Editing a nanobody against the enamine deaminase RidA

The target was RidA, an enamine deaminase from Gemmatimonadaceae. Its site was a mostly helical surface, bordered by loops and mixing charged and hydrophobic side chains. All structures here were computed, so every effect on binding is a prediction, not a measurement.

Target sequence: MSDRRWTPVFLPPHVPLPAGAYSPAVRAGDFVYVSGQVPRDFRTGALVGETVEEQAQQVMRNLIEVLTAAGASLDDVVSATIYLVNEQDWTSVNNLWTTFFRASYPSRTTVGARLRGVLIEVSAIAYLPER

Starting nanobody, numbered sequentially like the target: QVQLVESGGGLVQPGGSLRLSCAASGFPLSNYLLNWYRQVPGQGLEWVTSINDEDRIAYADSVKGRFTVSRDNPKSTVSLQMNSLKPEDTGVYYCMALEKRKAGSSHWGQGTQVTVSS

This is the structural model for those sequences.
């Protein structure tokens, strides 16, 4: 093991490990940094949803699962970055976004991006002070 | 045990209306994101609408302006008013409750059939 000042978050054992060189999330001090979530089922790798809203729902379900593995919830999210292939999807995604959070909402950046085979990706930072 | 039971489906002509209801038991609705999905013949499961515990609502583009979702937490129900129905709306409609604060906490109803046919 290393002398790092952060620890990886692992998903439940039946969930395949990520294919790439990244953790689902890491904890560093009081913060949890969640890797970009895409609208793929963790267990099968299959894309879920045809519309940006359907894909966003799968992304949010994946984010909930990763946060839960870290001992956190959506209530602990302080910052999120939304990557959209089509910038005109901003309003539709924003409307769905409000259904997952309580007001007041976390800070947010929404930007256009080319994404591989998906319409949306979301990364997040949670604040989870010492337990 | 936890149950969701849909009702209000039926046969209706194009342009008609139906009101679906979903009754919940065994858990408090106030902590859940409530959803309607539909299984359209020859297609996969399609998301229709979501409503949260602060009455924030999102609709699929295909139903915006025609469908209205609402919730009644004291009565443990969620409803879907469907107007200006089209043959494309034919399917089995499911309500689903998703707990936003922990993974794996979702509950599905058995569904109710909606048929829109001329």

Initially, the binder's framework residues Tyr37 and Trp47 met the target around Gln57. Its CDR2 loop lay against target Thr98, Thr99 and Arg102, and its CDR3 reached Thr68, Asp75 and Phe100. Each mutant was made from the current lead, the best design so far, and compared with it.

Carrying asparagine in place of Arg56 and proline in place of Lys102, the first mutant was predicted to bind worse than the starting design. Asn56 still touched target Thr98 but lost arginine's contacts with Thr99 and Tyr105. Pro102 formed a backbone hydrogen bond to target Thr68, while binder Ala103 lost its own.

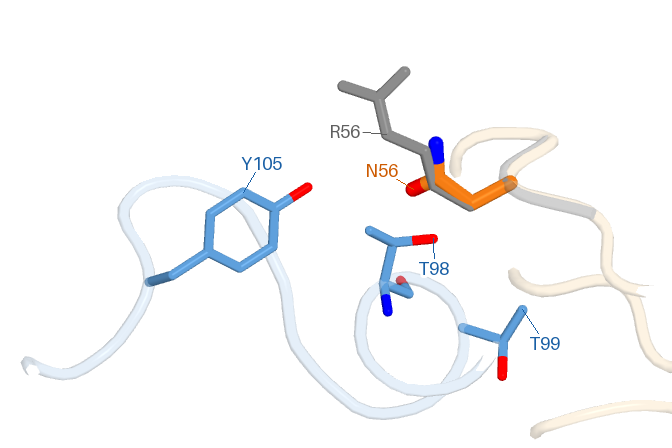
Asparagine in place of Arg56 near target Thr98, Thr99 and Tyr105, with the old side chain gray, the new orange and the target blue. Only one of the repeated predictions is pictured each time, with dashes for its possible hydrogen bonds; the text counts only contacts that most of the models share.

From what the model said, serine in place of Leu33 with tyrosine in place of Arg56 likely diminished binding greatly. No reliable pose emerged. Leu33 had rested on target Thr99 and Phe100, which a small polar serine might cover poorly.

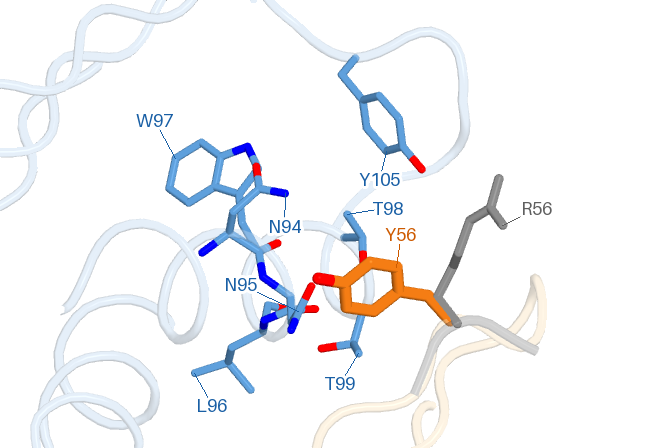
Tyrosine in place of Arg56, overlaid on the earlier pose near target Thr98, Thr99 and Tyr105.

Per the model, valine in place of Leu33 with phenylalanine in place of Arg56 probably lowered affinity sharply. Again the binder could not be placed with confidence. Both mutants shortened residue 33 and made residue 56 aromatic, so either change could have been responsible.

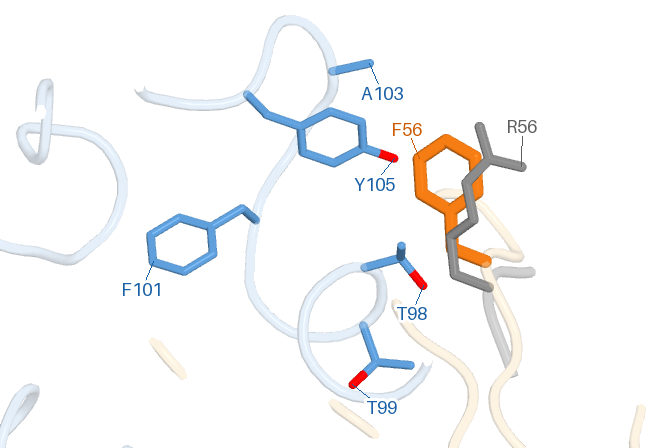
Phenylalanine in place of Arg56 near target Thr98, Thr99 and Tyr105.

With threonine in place of Ile57 and tyrosine in place of Glu99, the modelled complex showed improved binding, and this mutant became the current lead. Both new residues only grazed the target, leaving the gain hard to explain. Elsewhere, binder Asn35 gained a hydrogen bond to target Gln57 and binder Lys64 a salt bridge to target Glu53, while some other contacts lapsed.

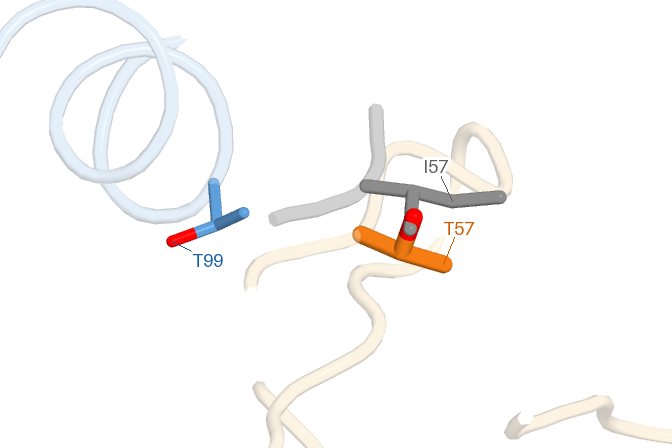
Threonine in place of Ile57 near target Thr99.

Carrying tyrosine in place of both Arg56 and Lys100, the binder was predicted to bind far worse than the current lead. Tyr56 kept the contact with target Thr98. Tyr100 reached target Leu74 and Arg102 but gave up lysine's packing on Phe100 and hydrogen bond to the Thr99 backbone, perhaps a poor trade.

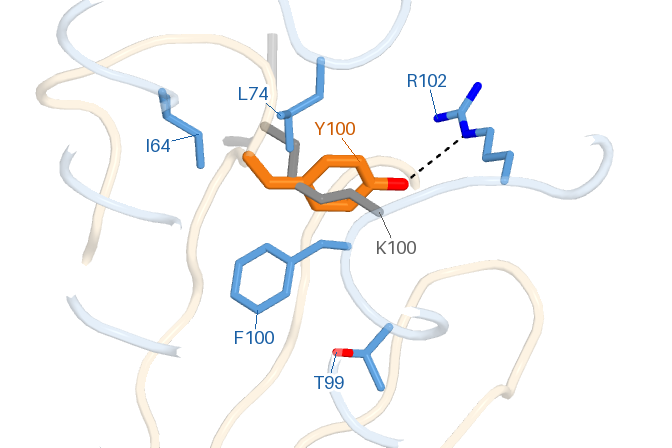
Tyrosine in place of Lys100 near target Leu74, Thr99, Phe100 and Arg102.

The model suggested that threonine in place of Arg56 with isoleucine in place of Lys100 had little effect on binding, so the lead stayed. Thr56 lay against target Thr98 and Thr99. Ile100 lost lysine's hydrogen bond but kept its packing on target Phe100, a natural partner for a hydrophobic side chain.

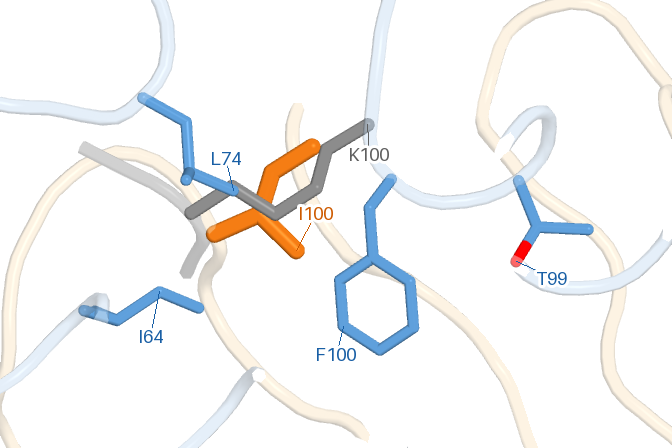
Isoleucine in place of Lys100 near target Thr99 and Phe100.

Lysine in place of Asn35 with threonine in place of Ser50 probably cut affinity steeply, per the model, and left no dependable pose. Both original residues faced target Gln57, Asn35 through a hydrogen bond. Larger side chains may have crowded that spot.

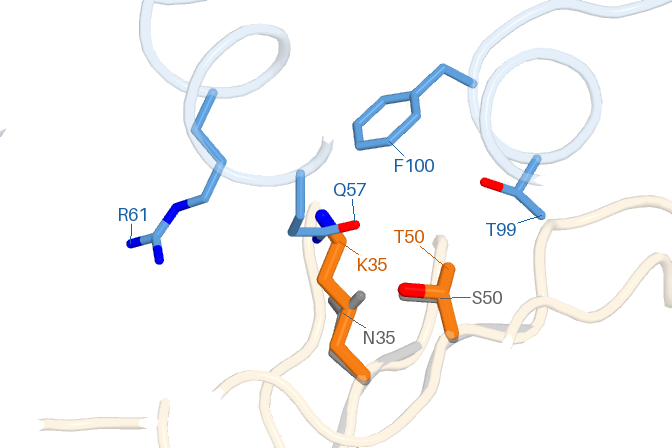
Lysine in place of Asn35 and threonine in place of Ser50, overlaid on the earlier pose near target Gln57 and Arg61.

With glycine in place of Asp53 and leucine in place of Ala103, the computed complex showed badly impaired binding. Gly53 could not keep the salt bridge to target Arg102. Leu103 retained target Ile64 but lost Glu65 and Thr68, including a backbone hydrogen bond, suggesting that alanine fitted this helix better.

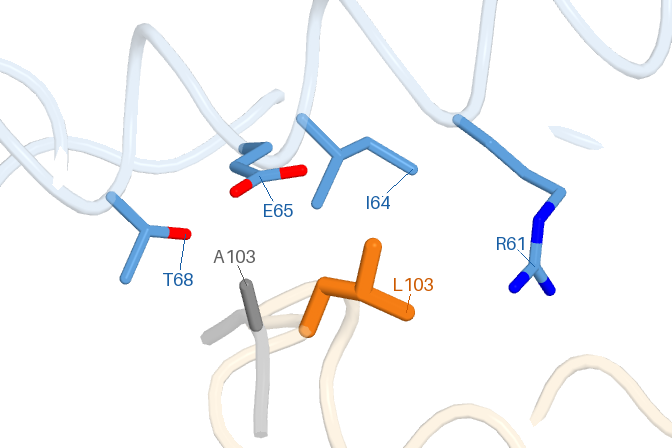
Leucine in place of Ala103 near target Ile64, Glu65 and Thr68.

Carrying asparagine in place of Arg56 and isoleucine in place of Lys100, the binder was predicted to bind better, and it became the current lead. Ile100 again sat on target Phe100, and binder Asn31 gained a hydrogen bond to target Arg102. The earlier Thr56 mutant shared both features and differed in sequence only at position 56, so asparagine had the edge over threonine, possibly through its hydrogen bond to the target's Thr98 backbone. This also cast suspicion on the proline in the first mutant.

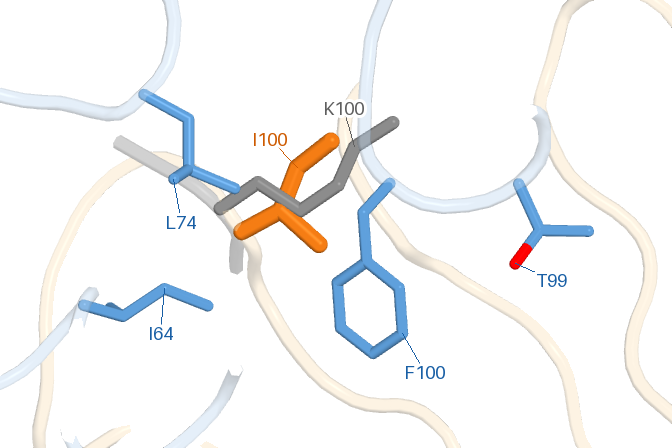
Isoleucine in place of Lys100 near target Ile64, Leu74 and Phe100.

According to the model, threonine in place of Asn31 with serine in place of Ala103 likely diminished binding. Thr31 lost the hydrogen bond to target Arg102. Ser103 merely brushed target Thr68, whereas alanine had nestled against Ile64, Glu65 and Thr68.

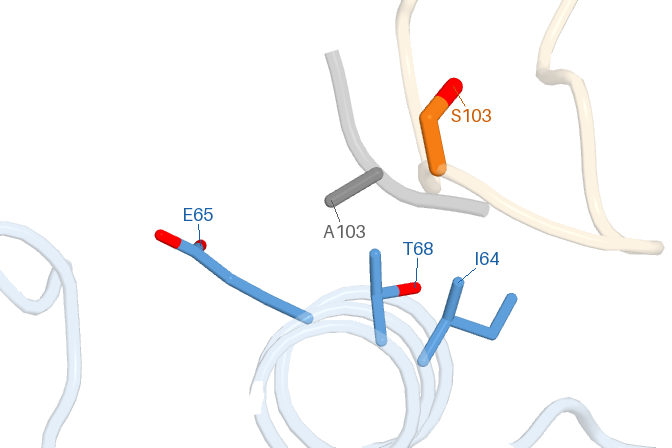
Serine in place of Ala103 near target Ile64, Glu65 and Thr68.

Per the model, glutamine in place of Asn31 with methionine in place of Arg101 probably left affinity about the same, and the lead stayed. Gln31 only skimmed target Arg102. Met101 leaned on target Asp75, giving up arginine's salt bridge there but also its like-charge clash with Arg102. Those effects may have cancelled.

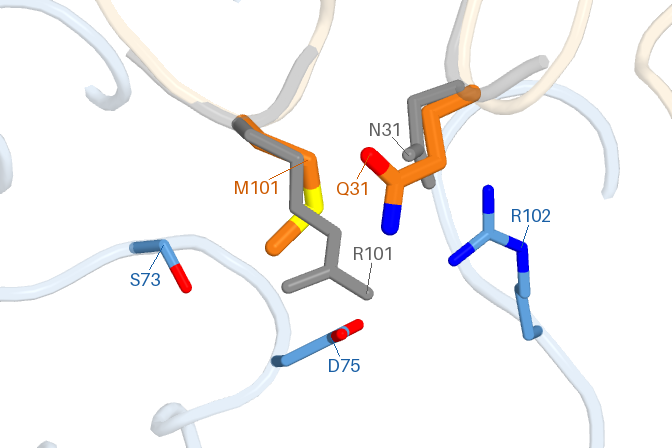
Methionine in place of Arg101 and glutamine in place of Asn31 near target Asp75 and Arg102.

With serine in place of Asn31 and leucine in place of Lys102, the modelled complex showed impaired binding. Leu102, like lysine, made only glancing contact with target Ile64 and Thr68. The clearer change was that Ser31 fell out of steady contact with target Arg102, perhaps being too short.

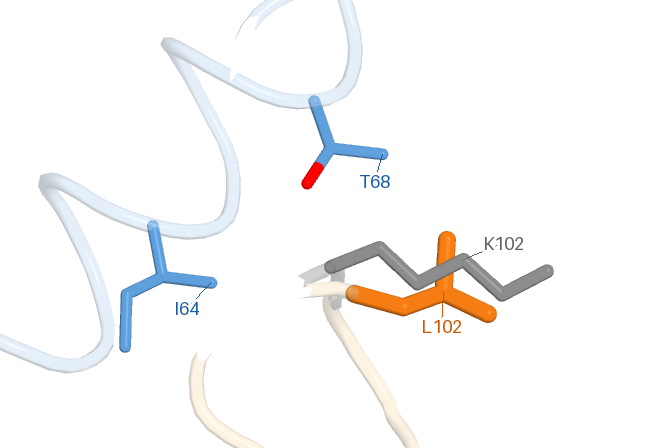
Leucine in place of Lys102 near target Ile64 and Thr68.

Carrying threonine in place of Asn31 and glutamate in place of Arg101, the binder was expected to bind worse than the current lead. Thr31 again missed target Arg102. Glu101 formed a salt bridge with that arginine but now faced the like charge of target Asp75, so reversing the charge seemed only to move the conflict.

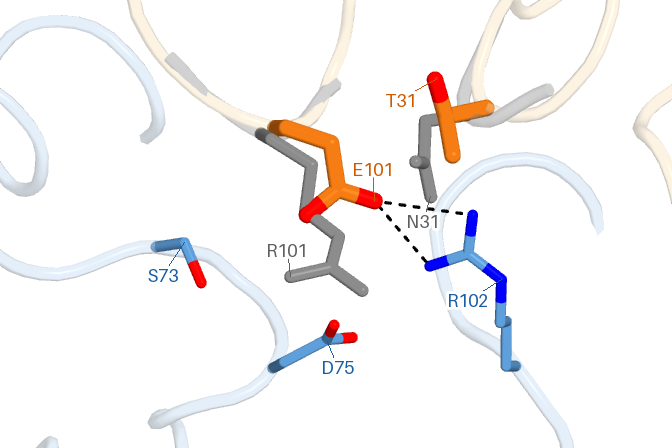
Glutamate in place of Arg101 and threonine in place of Asn31 near target Asp75 and Arg102.

From what the model said, alanine in place of Ile100 with proline in place of Arg101 likely weakened binding greatly. Ala100 hardly reached target Phe100. Pro101 traded the salt bridge with target Asp75 for a backbone hydrogen bond to Leu74. Since methionine had been tolerated without that bridge, lost packing or a stiffened loop seemed likelier causes.

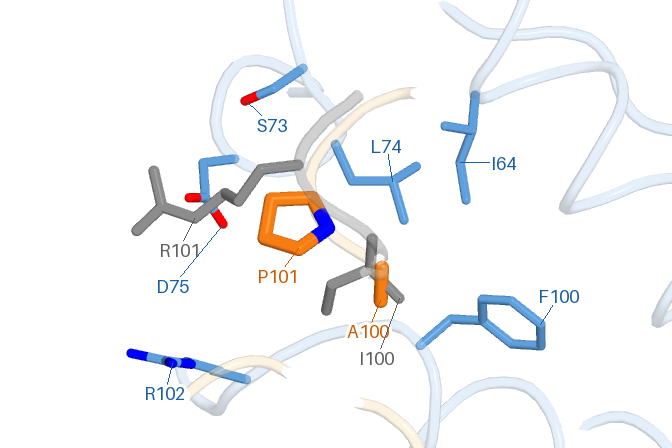
Proline in place of Arg101 and alanine in place of Ile100 near target Leu74, Asp75 and Phe100.

Per the model, lysine in place of Glu54 with arginine in place of Leu98 probably lowered affinity drastically. The binder shifted to another pose, with Lys54 on target Leu128 and Arg98 near target residues Phe10 to Pro13. The original residues had lain against target Arg102 and Arg61, respectively, which would plausibly repel new positive charges.

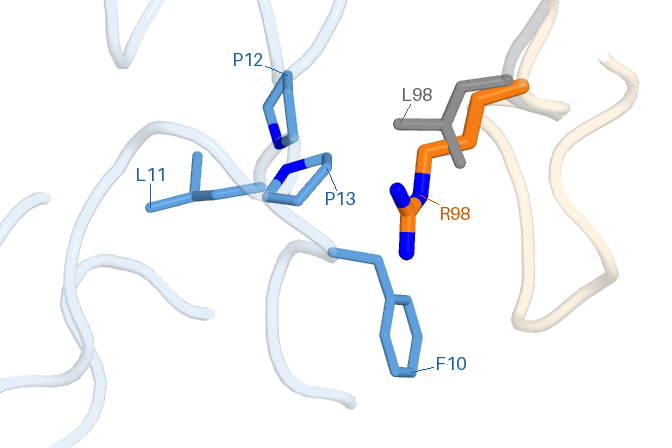
Arginine in place of Leu98 near target Phe10 to Pro13, with the old binder overlaid on the new pose.

With glycine in place of both Ser50 and Asn52, the computed complex showed essentially unchanged binding, and the lead stayed. Position 50 remained in light contact with target Thr99. Gly52 lost asparagine's hydrogen bonds to the target backbone at Thr98 and Thr99, and the contacts did not explain why this cost so little.

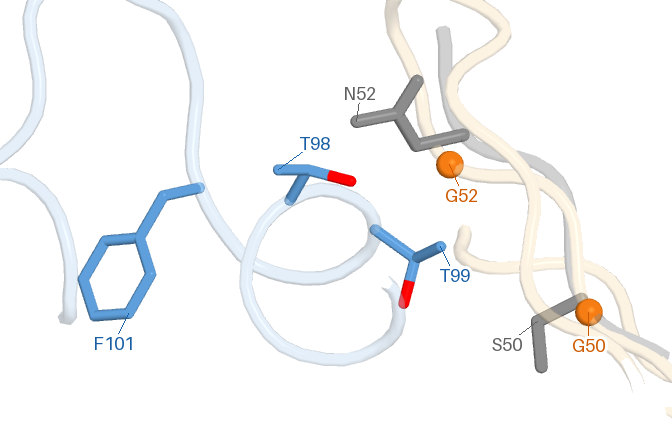
Glycine in place of Asn52 and Ser50 near target Thr98 and Thr99.

Carrying glutamate in place of Asp53 and leucine in place of Gly104, the binder was predicted to bind better and became the current lead. Position 53 only grazed target Arg102 before and after. Leu104 settled against target Arg61 and Ile64, where glycine had made no steady contact. This packing may explain the gain, although the edits were not separated and binder Leu98 lost its hold on target Arg61 and Phe100.

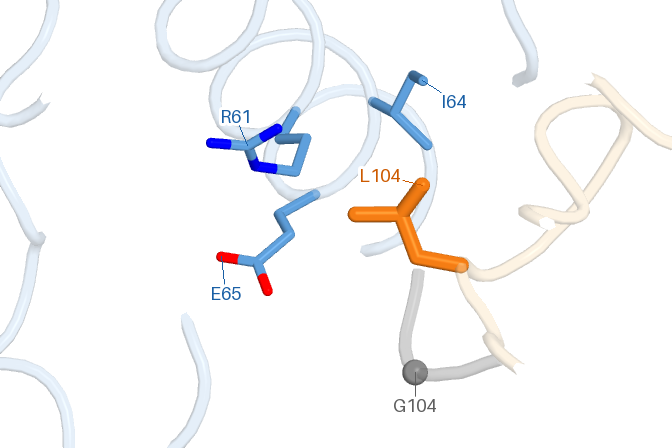
Leucine in place of Gly104 near target Arg61, Ile64 and Glu65.

The model indicated that aspartate in place of Ser50 with phenylalanine in place of Ala58 likely diminished binding severely. No trustworthy pose was found. Ala58 had fitted against target Asn95 and Leu96, where a ring might lack room, and Asp50 might have buried a charge near target Gln57 and Thr99.

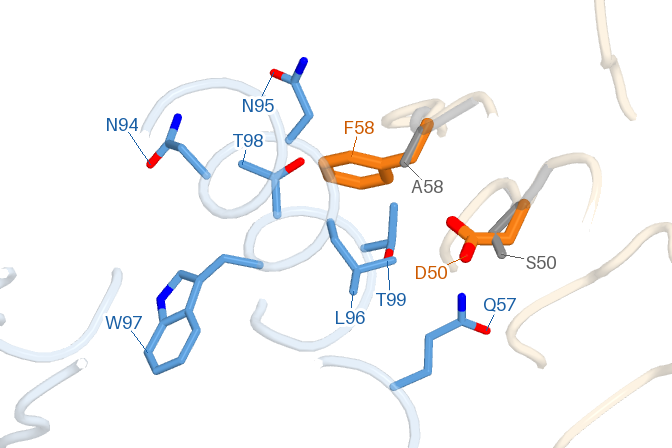
Phenylalanine in place of Ala58 and aspartate in place of Ser50, overlaid on the earlier pose near target Gln57, Asn95 and Leu96.

The best design overall carried Glu53, Asn56, Thr57, Tyr99, Ile100 and Leu104. It had a confidently modelled interface and was predicted to bind far better than the starting nanobody.

Final sequence: QVQLVESGGGLVQPGGSLRLSCAASGFPLSNYLLNWYRQVPGQGLEWVTSINEEDNTAYADSVKGRFTVSRDNPKSTVSLQMNSLKPEDTGVYYCMALYIRKALSSHWGQGTQVTVSS

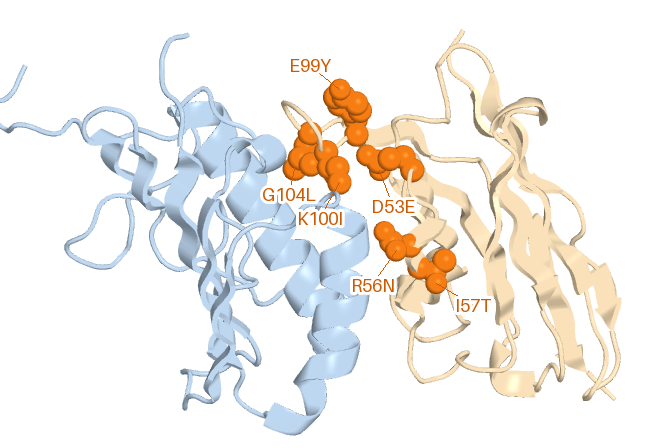
The final complex, with the target pale blue, the binder pale orange and side chains that differ from the start as orange spheres.

For this target, the predictions favored aliphatic packing: binder Leu33 and Ile100 on target Phe100, and Leu104 on target Arg61 and Ile64. Binder Tyr37 and Trp47, never edited, held the region around target Gln57. The favored designs also had asparagine at binder position 56 beside target Thr98, an amide at 31 near target Arg102, and small residues at 50, 58 and 103. Binder position 101, between the target's oppositely charged Asp75 and Arg102, accepted arginine or methionine.

Because edits came in pairs, the warnings are tentative. The predictions argued against aromatic rings at binder positions 56, 58 and 100, shorter side chains at 31 and 33, proline at 101 or 102, and positive charges at 35, 54 and 98, near the target's arginines.